# Nanobody mutations at an interface with the anti-sigma F factor antagonist

Our target is the anti-sigma F factor antagonist from Clostridia: MLINIDTMQGAVVVRPAGEIDLGVSERLRTSIDTALEQYETGHLIINLKSVSYIDSSGLGVLLGRYKRLAASGGRVSLVAPMPQVKKILELSGLLRIMGEYRSEEEAVAGAV

Our starting nanobody, numbered straight along the chain rather than by an antibody scheme, is: DVQLQESGGGLVQAGGSLRLSCAASGSDLSDDLVGWWRQAPGKEREFVARIIFGRDIYLADSVKGRFTISIDSAENTLALQMNRLKPEDTAVYYCFAIDDDAYWGQGTQVTVSS

Structure prediction before any mutation:
Amino acid sequence: MLINIDTMQGAVVVRPAGEIDLGVSERLRTSIDTALEQYETGHLIINLKSVSYIDSSGLGVLLGRYKRLAASGGRVSLVAPMPQVKKILELSGLLRIMGEYRSEEEAVAGAV
Amino acid sequence: DVQLQESGGGLVQAGGSLRLSCAASGSDLSDDLVGWWRQAPGKEREFVARIIFGRDIYLADSVKGRFTISIDSAENTLALQMNRLKPEDTAVYYCFAIDDDAYWGQGTQVTVSS
């Protein structure tokens, strides 16, 4: 699984590709946590456009980051989930607490 | 480190009631995304109900009006009150909790006879 990490106007942008399952969730969690500590940001953007599948372990990674950021007024934004991933996010309730955007640029603007 | 244990399943006649319980250790359910999924034989796992942070409740259309979901904060347990049960409700019911990671119970069997 490939994970690209970047910054955009004060947000950390994380771009995973492939399937997010138990085998990769720990690496994704660690990569996000390291980036959040390094940049001291309150806004995490997860670009899901290249993610074909997410299971409960991946949902845990997303919610855990949301809870940590929300405790200090931060937020998590999700970008461009494929329909099958979006369905999982809807049923689990993550879209009730995380913003969904069509692009990273919209996610950054929505946080302003 | 979170552990979930379901209980309260069993055999019940149609129209009856059961109360499922899910005891949690290692996490405060009121600070989690928690809920119930079920799986009938030969079918995919189906969403039943969830609570976000002890406040935002959502139930699937198939159980709305018959099932109630709640958290007992003092006992740190998630409950599913199931009323007016139908044979279609027959399934293994799984408790889940999402905190920093996702946790599932082992499941409890509910069988509704006609």
């Amino acid at each position: 699984m490939l994970i690209n990490i970047d910054t955009m106007q004060g947000a950390v942008v994380v771009r995973p590709a492939g399937e997010i399952d138990l085998g990769v969730s720990e690496r994704l969690r660690t990569s996000i946590d390291t980036a959040l500590e390094q940049y001291e940001t309150g806004h995490l953007i997860i670009n899901l456009k290249s993610v074909s599948y997410i299971d409960s372990s991946g949902l845990g990674v997303l919610l855990g980051r949301y809870k940590r950021l929300a405790a200090s007024g931060g937020r998590v934004s999700l970008v461009a989930p494929m329909p099958q991933v979006k369905k999982i996010l809807e049923l689990s309730g993550l879209l009730r607490i995380m913003g969904e955007y069509r692009s990273e640029e919209e996610a950054v603007a929505g946080a302003v | 480190d979170v552990q979930l244990q379901e209980s309260g399943g069993g055999l019940v006649q149609a129209g009856g009631s059961l109360r499922l319980s899910c005891a949690a250790s290692g996490s405060d359910l009121s600070d989690d995304l928690v809920g119930w999924w079920r799986q009938a034989p030969g079918k995919e796992r189906e969403f039943v109900a969830r609570i976000i942070f002890g406040r935002d409740i959502y139930l699937a259309d198939s159980v709305k009006g018959r099932f109630t979901i709640s958290i007992d904060s003092a006992e740190n347990t998630l409950a599913l009150q199931m009323n007016r049960l139908k044979p279609e409700d027959t399934a293994v019911y799984y408790c889940f909790a999402i905190d920093d990671d996702a946790y599932w119970g082992q499941g409890t069997q509910v069988t509704v006879s006609s």

All the structures here are computer models, and every effect on binding is predicted from them rather than measured.

Mutant 1. We begin with Asp56→Met in CDR2 of the nanobody, where the aspartate forms a salt bridge with the target's Arg96. The mutation is predicted to be very harmful, so the starting design remains the parent sequence. The mutant has no reliable bound model. Losing the charge pair may contribute, but we cannot see what methionine does in its place.

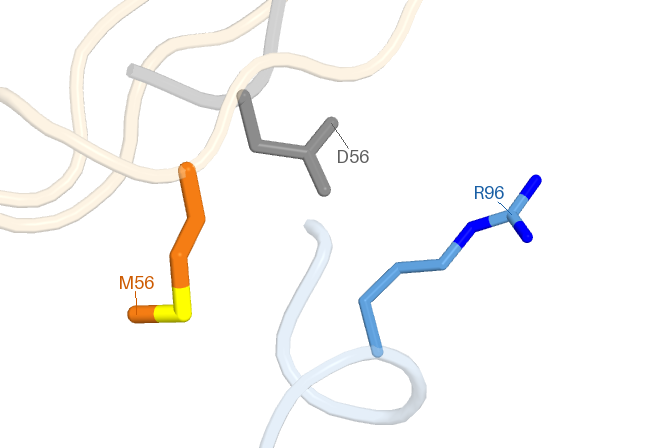
Asp56→Met beside the target's Arg96, with the old side chain in gray, the new one in orange and target residues in blue. The close-ups each come from a single predicted structure, whose polar contacts are dashed; a bond that most other predictions lack is treated as absent in the text.

Mutant 2. Next, Asp56→Thr replaces the same partner of the target's Arg96 with a small polar residue. This is predicted to destabilize the complex severely, and we discard it. Again the placement of the nanobody is uncertain. Threonine is uncharged and branches close to the backbone, and either feature could suit this position poorly.

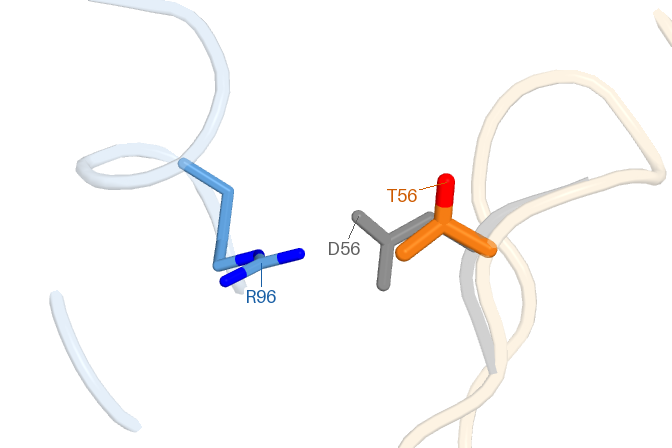
Asp56→Thr, laid onto the earlier design's pose, with the target's Arg96.

Mutant 3. Asp56→Glu keeps the negative charge facing the target's Arg96 and adds one carbon. The mutant is predicted to bind more weakly, though the loss is smaller than with methionine or threonine. It gives no dependable pose, and we keep aspartate. Evidently charge alone is not enough, and the length of the side chain probably matters too.

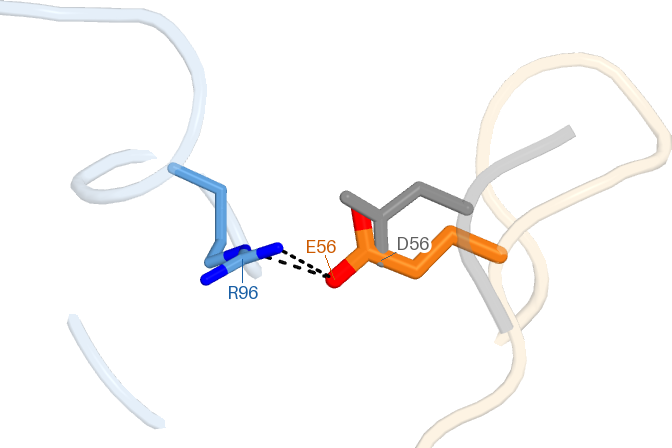
Asp56→Glu with the target's Arg96.

Mutant 4. With Asp56→Arg, we reverse the charge on the nanobody's side of that salt bridge. The predicted effect is very harmful, and the parent sequence stands. Repulsion from the target's Arg96 is a natural explanation, although the model is too uncertain to show it.

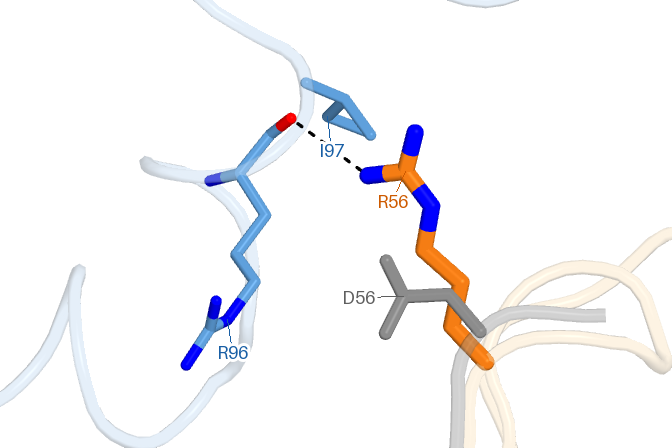
Asp56→Arg with the target's Arg96 and Ile97.

Mutant 5. We move to CDR3 for Asp99→Glu. This aspartate pairs with the target's Lys67, while its backbone hydrogen-bonds to the backbone of the target's Gly64. The mutant is predicted to bind more weakly and is set aside. With no trustworthy pose, we can only suggest that a longer side chain fits badly where the loop lies so close to the target's helix.

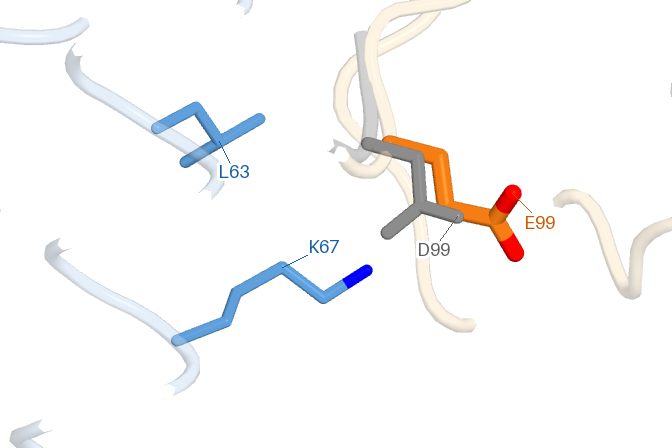
Asp99→Glu with the target's Leu63 and Lys67.

Mutant 6. Further along CDR3, Asp101→Tyr replaces a residue that forms a salt bridge with the target's Arg29. This is predicted to stabilize the complex greatly, and it becomes the parent sequence. The tyrosine lies against Arg29 and hydrogen-bonds to the target's Glu26. A flat ring suits the broad face of an arginine, and removing a negative charge near Glu26 may also help.

The rest of the interface adjusts as well. The nanobody's Arg50 now packs against the target's Ser92, and its Tyr58 against Leu91, while its Ile98 gains contact with Ser56 and loses Leu63. Some of the benefit may come from this resettling.

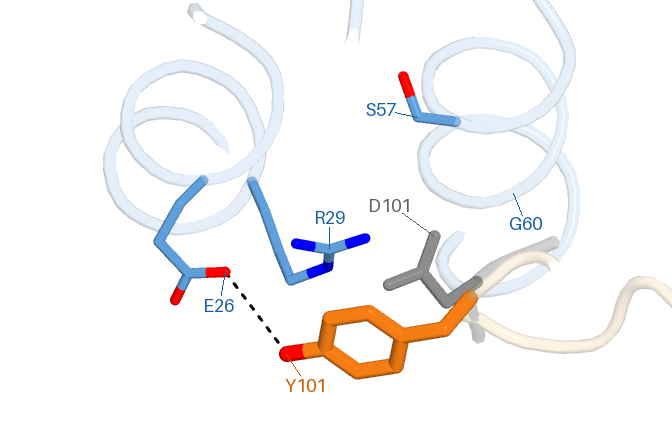
Asp101→Tyr with the target's Glu26, Arg29, Ser57 and Gly60.

Mutant 7. Now consider Asp99→Pro. In the new parent sequence, Asp99 only grazes the target's Gly60, Leu63, Gly64 and Lys67. The mutation is predicted to be very harmful, and we drop it. No convincing complex emerges. Proline restricts the backbone and has no amide hydrogen to donate, so it may disturb the shape of CDR3. Light contact does not necessarily make a position free to change.

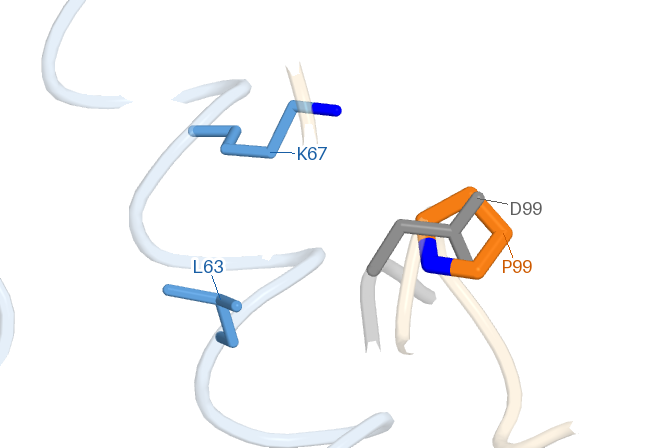
Asp99→Pro with the target's Leu63 and Lys67.

Mutant 8. We return to Asp56→Thr, this time with Tyr101 in place. Here the aspartate both packs against the target's Arg96 and forms a salt bridge with it. Predicted binding is much weaker, so aspartate stays. The pose is once more unreliable, and the improvement in CDR3 apparently cannot make up for threonine in CDR2.

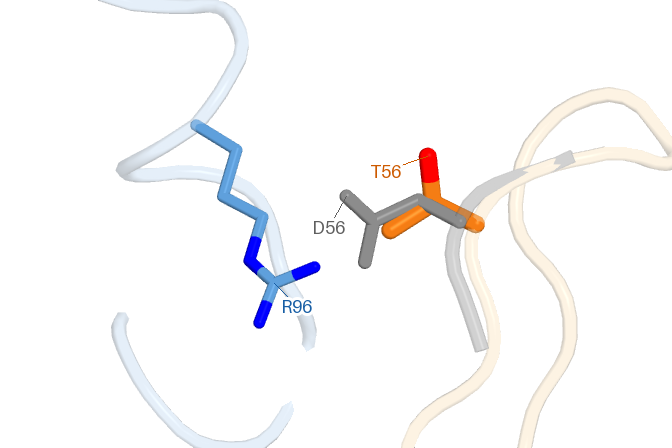
Asp56→Thr with the target's Arg96.

Mutant 9. Ile57→Thr changes the next residue in CDR2, which has no consistent contact with the target. It is predicted to be harmless but brings no gain, and the parent sequence is retained. Threonine makes no lasting contact either, which probably explains why the added polarity matters so little.

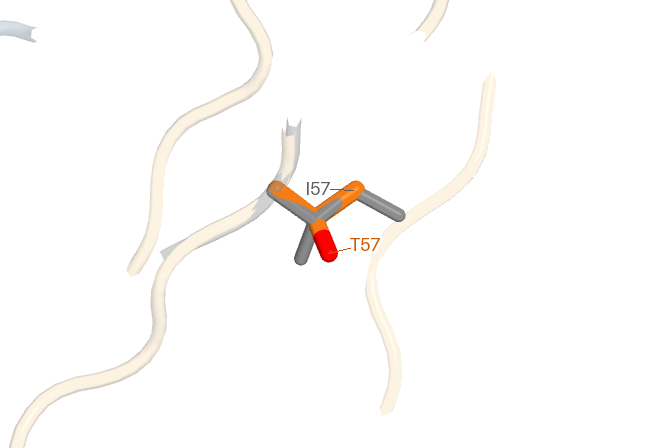
Ile57→Thr, with no target residue near enough to be drawn.

Mutant 10. Ile52→Leu moves a side-chain branch in CDR2. The isoleucine only brushes the target's Leu63, Ser92, Gly93, Leu94 and Ile97. The mutant is predicted to bind more tightly, and we adopt it as the parent sequence, now carrying Ile52→Leu + Asp101→Tyr. Leucine settles against Gly93, in a target loop, and Ile97, in a helix. Since the two side chains are equal in size and both hydrophobic, the gain probably comes from shape, with leucine's more distant branch meeting this surface better.

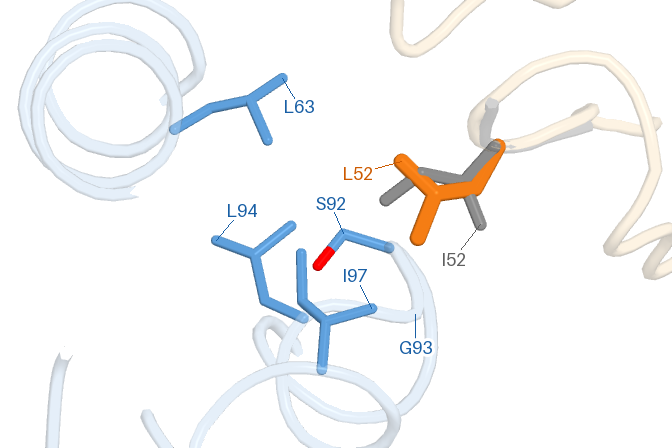
Ile52→Leu with the target's Leu63, Ser92, Gly93, Leu94 and Ile97.

Mutant 11. Asp56→Tyr puts an aromatic ring where the aspartate packs against and pairs with the target's Arg96. The prediction is essentially no change, so we keep aspartate. Tyrosine gives up the salt bridge but still lies against Arg96, and the nanobody's Arg50 gains a hydrogen bond to the backbone of the target's Glu90. These contacts may offset the loss. A negative charge at position 56 is therefore not essential, at least in this parent sequence.

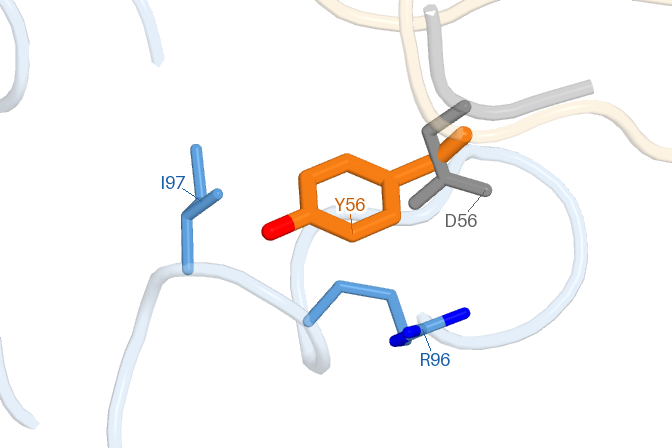
Asp56→Tyr with the target's Arg96 and Ile97.

Mutant 12. Back in CDR3, we have Asp100→Ser. The aspartate forms salt bridges with the target's Arg29 and Arg65, packs against Arg29 and Gly64, and makes a backbone hydrogen bond to Arg29. The mutation is predicted to destabilize the complex and is not kept. Serine preserves the backbone bond and hydrogen-bonds to both arginines, but the salt bridges and packing disappear. Between two positive charges, a neutral hydroxyl seems an incomplete substitute for a carboxylate.

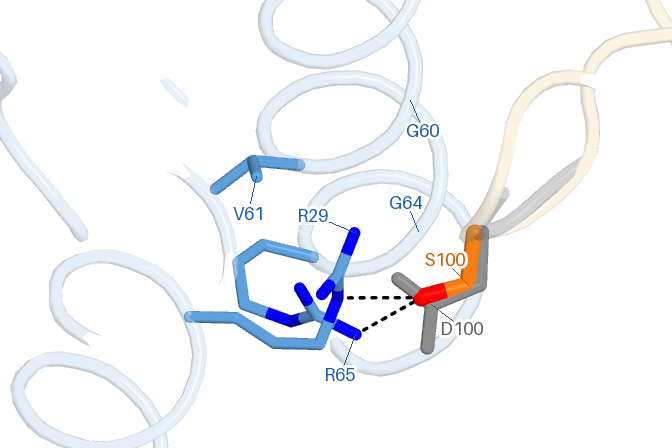
Asp100→Ser with the target's Arg29, Gly60, Val61, Gly64 and Arg65.

Mutant 13. Arg55→Thr removes a positive charge from a CDR2 position that makes no steady contact with the target. Predicted binding is about the same, and we leave the parent sequence alone. Threonine also stays clear of the target, so this charge appears to contribute little.

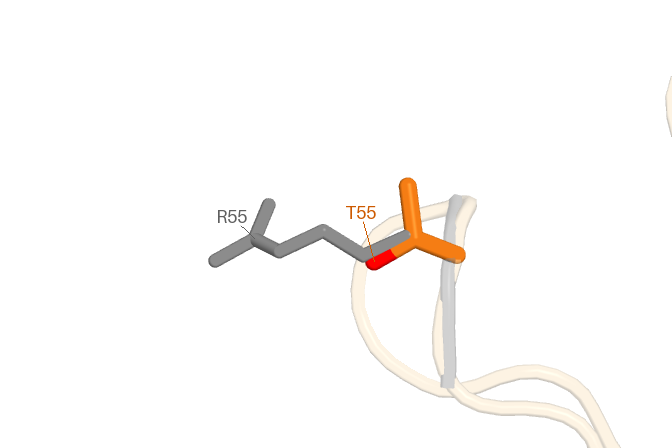
Arg55→Thr, with no target residue within drawing range.

Mutant 14. Gly54→Asp adds an acidic side chain to CDR2, at a glycine with no regular partner on the target. It is predicted to be neutral and is not carried forward. The aspartate finds no partner either. The target has several basic residues at this site, but an extra acid presumably has to reach one to help.

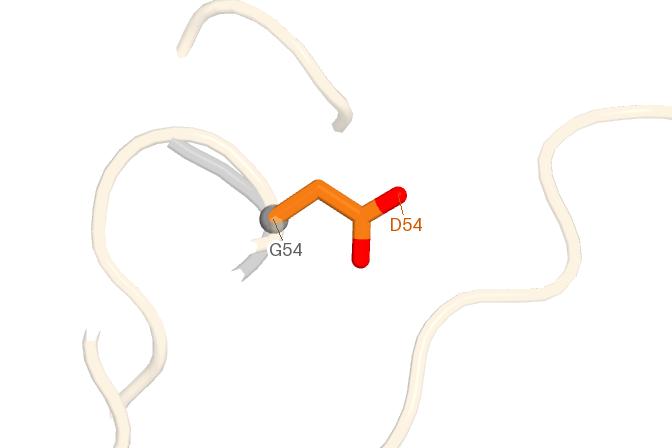
Gly54→Asp, with no target residue close enough to show.

Mutant 15. Asp100→Arg reverses the charge of the residue that bridges the target's Arg29 and Arg65. This mutant is predicted to bind much more weakly, and we reject it. Of the old contacts at this position, only the backbone hydrogen bond to Arg29 survives. The nanobody's Asp99 also loses its backbone bond to the target's Gly64, and Tyr101 loses its bond to Glu26. A bulky positive side chain between two arginines likely unsettles this whole stretch of CDR3.

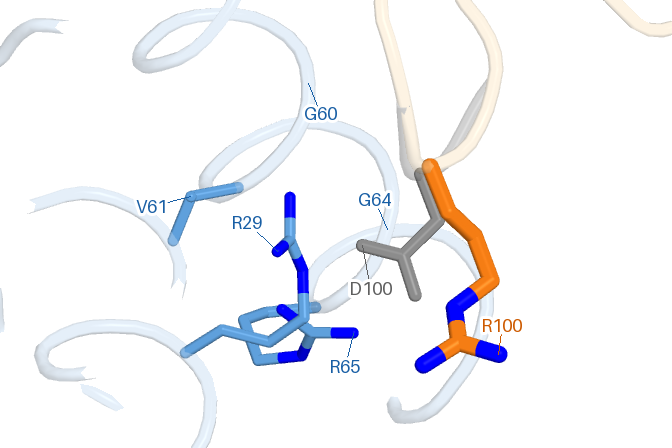
Asp100→Arg with the target's Arg29, Gly60, Val61, Gly64 and Arg65.

Mutant 16. Arg50→Ile changes a CDR2 residue that hydrogen-bonds to the backbone of the target's Leu91 and Ser92 and packs against Ser92. It is predicted to destabilize the complex severely, so arginine stays. Isoleucine keeps the packing but loses both hydrogen bonds, and the backbone bond between the nanobody's Asp99 and the target's Gly64 also goes. The nanobody's Tyr58 gains contact with the target's Gly93 and Arg96, including a hydrogen bond to the latter, but apparently cannot compensate. Arginine probably matters because it donates hydrogen bonds to carbonyls at the end of a target helix.

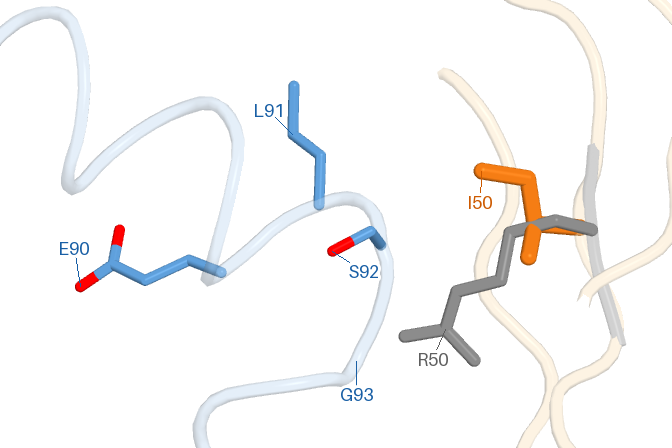
Arg50→Ile with the target's Glu90, Leu91, Ser92 and Gly93.

Mutant 17. Tyr101→His offers a smaller ring in CDR3, where tyrosine rests on the target's Arg29 and hydrogen-bonds to Glu26. The mutation is predicted to be harmless, with no advantage, and tyrosine remains. Histidine still packs against Arg29 and now hydrogen-bonds to it instead of Glu26. This suggests that a polar ring against the arginine matters more than the particular bond to Glu26.

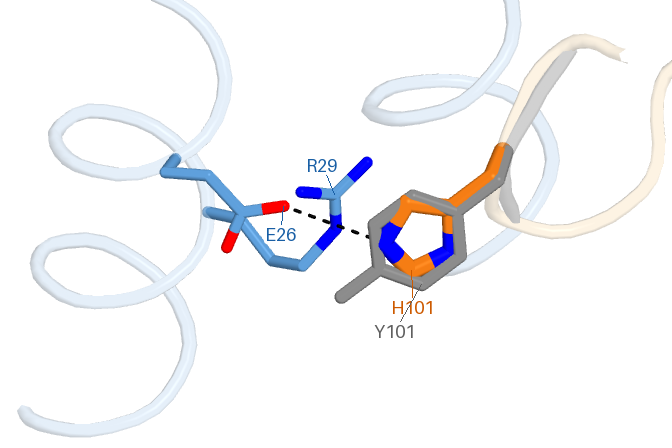
Tyr101→His with the target's Glu26 and Arg29.

Mutant 18. Phe53→Leu shrinks a CDR2 side chain that nestles against the target's Leu63, Tyr66, Lys67 and Ile97. Predicted stability hardly changes, and we stay with phenylalanine. Leucine makes only glancing contact with the same residues. The contacts do not explain why that looser fit costs so little.

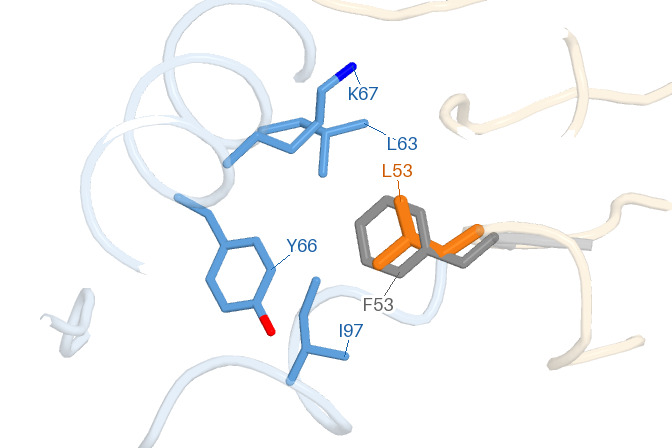
Phe53→Leu with the target's Leu63, Tyr66, Lys67 and Ile97.

Mutant 19. In CDR1, Leu33→Phe enlarges a side chain that sits against the target's Ser92. It is predicted to be harmful, and the parent sequence holds. Phenylalanine still touches Ser92, but the nanobody's Arg50 loses its hydrogen bond to that residue's backbone. The larger ring may crowd an interaction that it cannot replace.

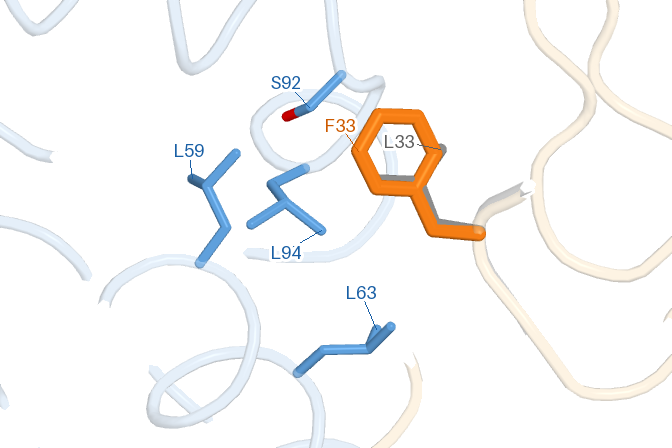
Leu33→Phe with the target's Leu59, Leu63, Ser92 and Leu94.

The best design is therefore mutant 10, Ile52→Leu + Asp101→Tyr. It has a confidently modelled interface and is predicted to bind much more tightly than the starting nanobody.

Its sequence is: DVQLQESGGGLVQAGGSLRLSCAASGSDLSDDLVGWWRQAPGKEREFVARILFGRDIYLADSVKGRFTISIDSAENTLALQMNRLKPEDTAVYYCFAIDDYAYWGQGTQVTVSS

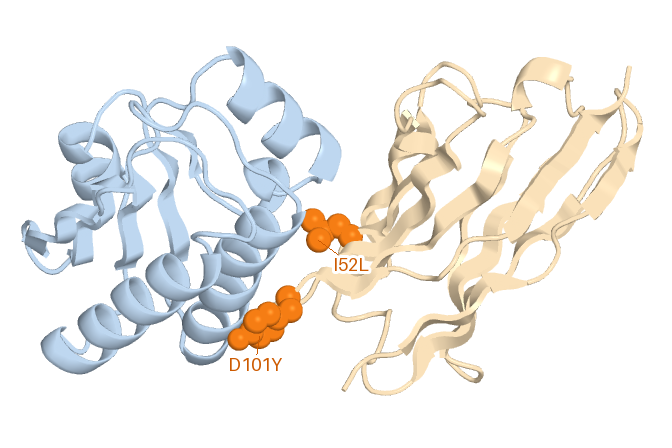
The whole final complex, with the target in pale blue, the nanobody in pale orange and the side chains that differ from the start as orange spheres.

So what does this target want? In CDR3, the predictions favor aspartate at 100, between the target's Arg29 and Arg65, and a polar ring at 101, tyrosine or histidine, against Arg29. They also favor keeping Asp99, whose backbone meets the target's Gly64.

In CDR2, they favor Arg50 for hydrogen bonds to the backbone of the target's Leu91 and Ser92, and leucine at 52 against Gly93 and Ile97. Position 56 needs a suitable partner for the target's Arg96, with aspartate and tyrosine faring alike. Position 53 accepts phenylalanine or leucine, while 54, 55 and 57 make no steady contact and tolerate the mutations tried. In CDR1, leucine is preferred to phenylalanine at 33.

The predictions argue against arginine facing the target's arginines at nanobody positions 56 and 100, against methionine or threonine at 56, and against serine at 100, proline at 99 and isoleucine at 50. Even lengthening aspartate to glutamate is disfavored at 56 and 99, so a matching charge seems to need a matching shape as well.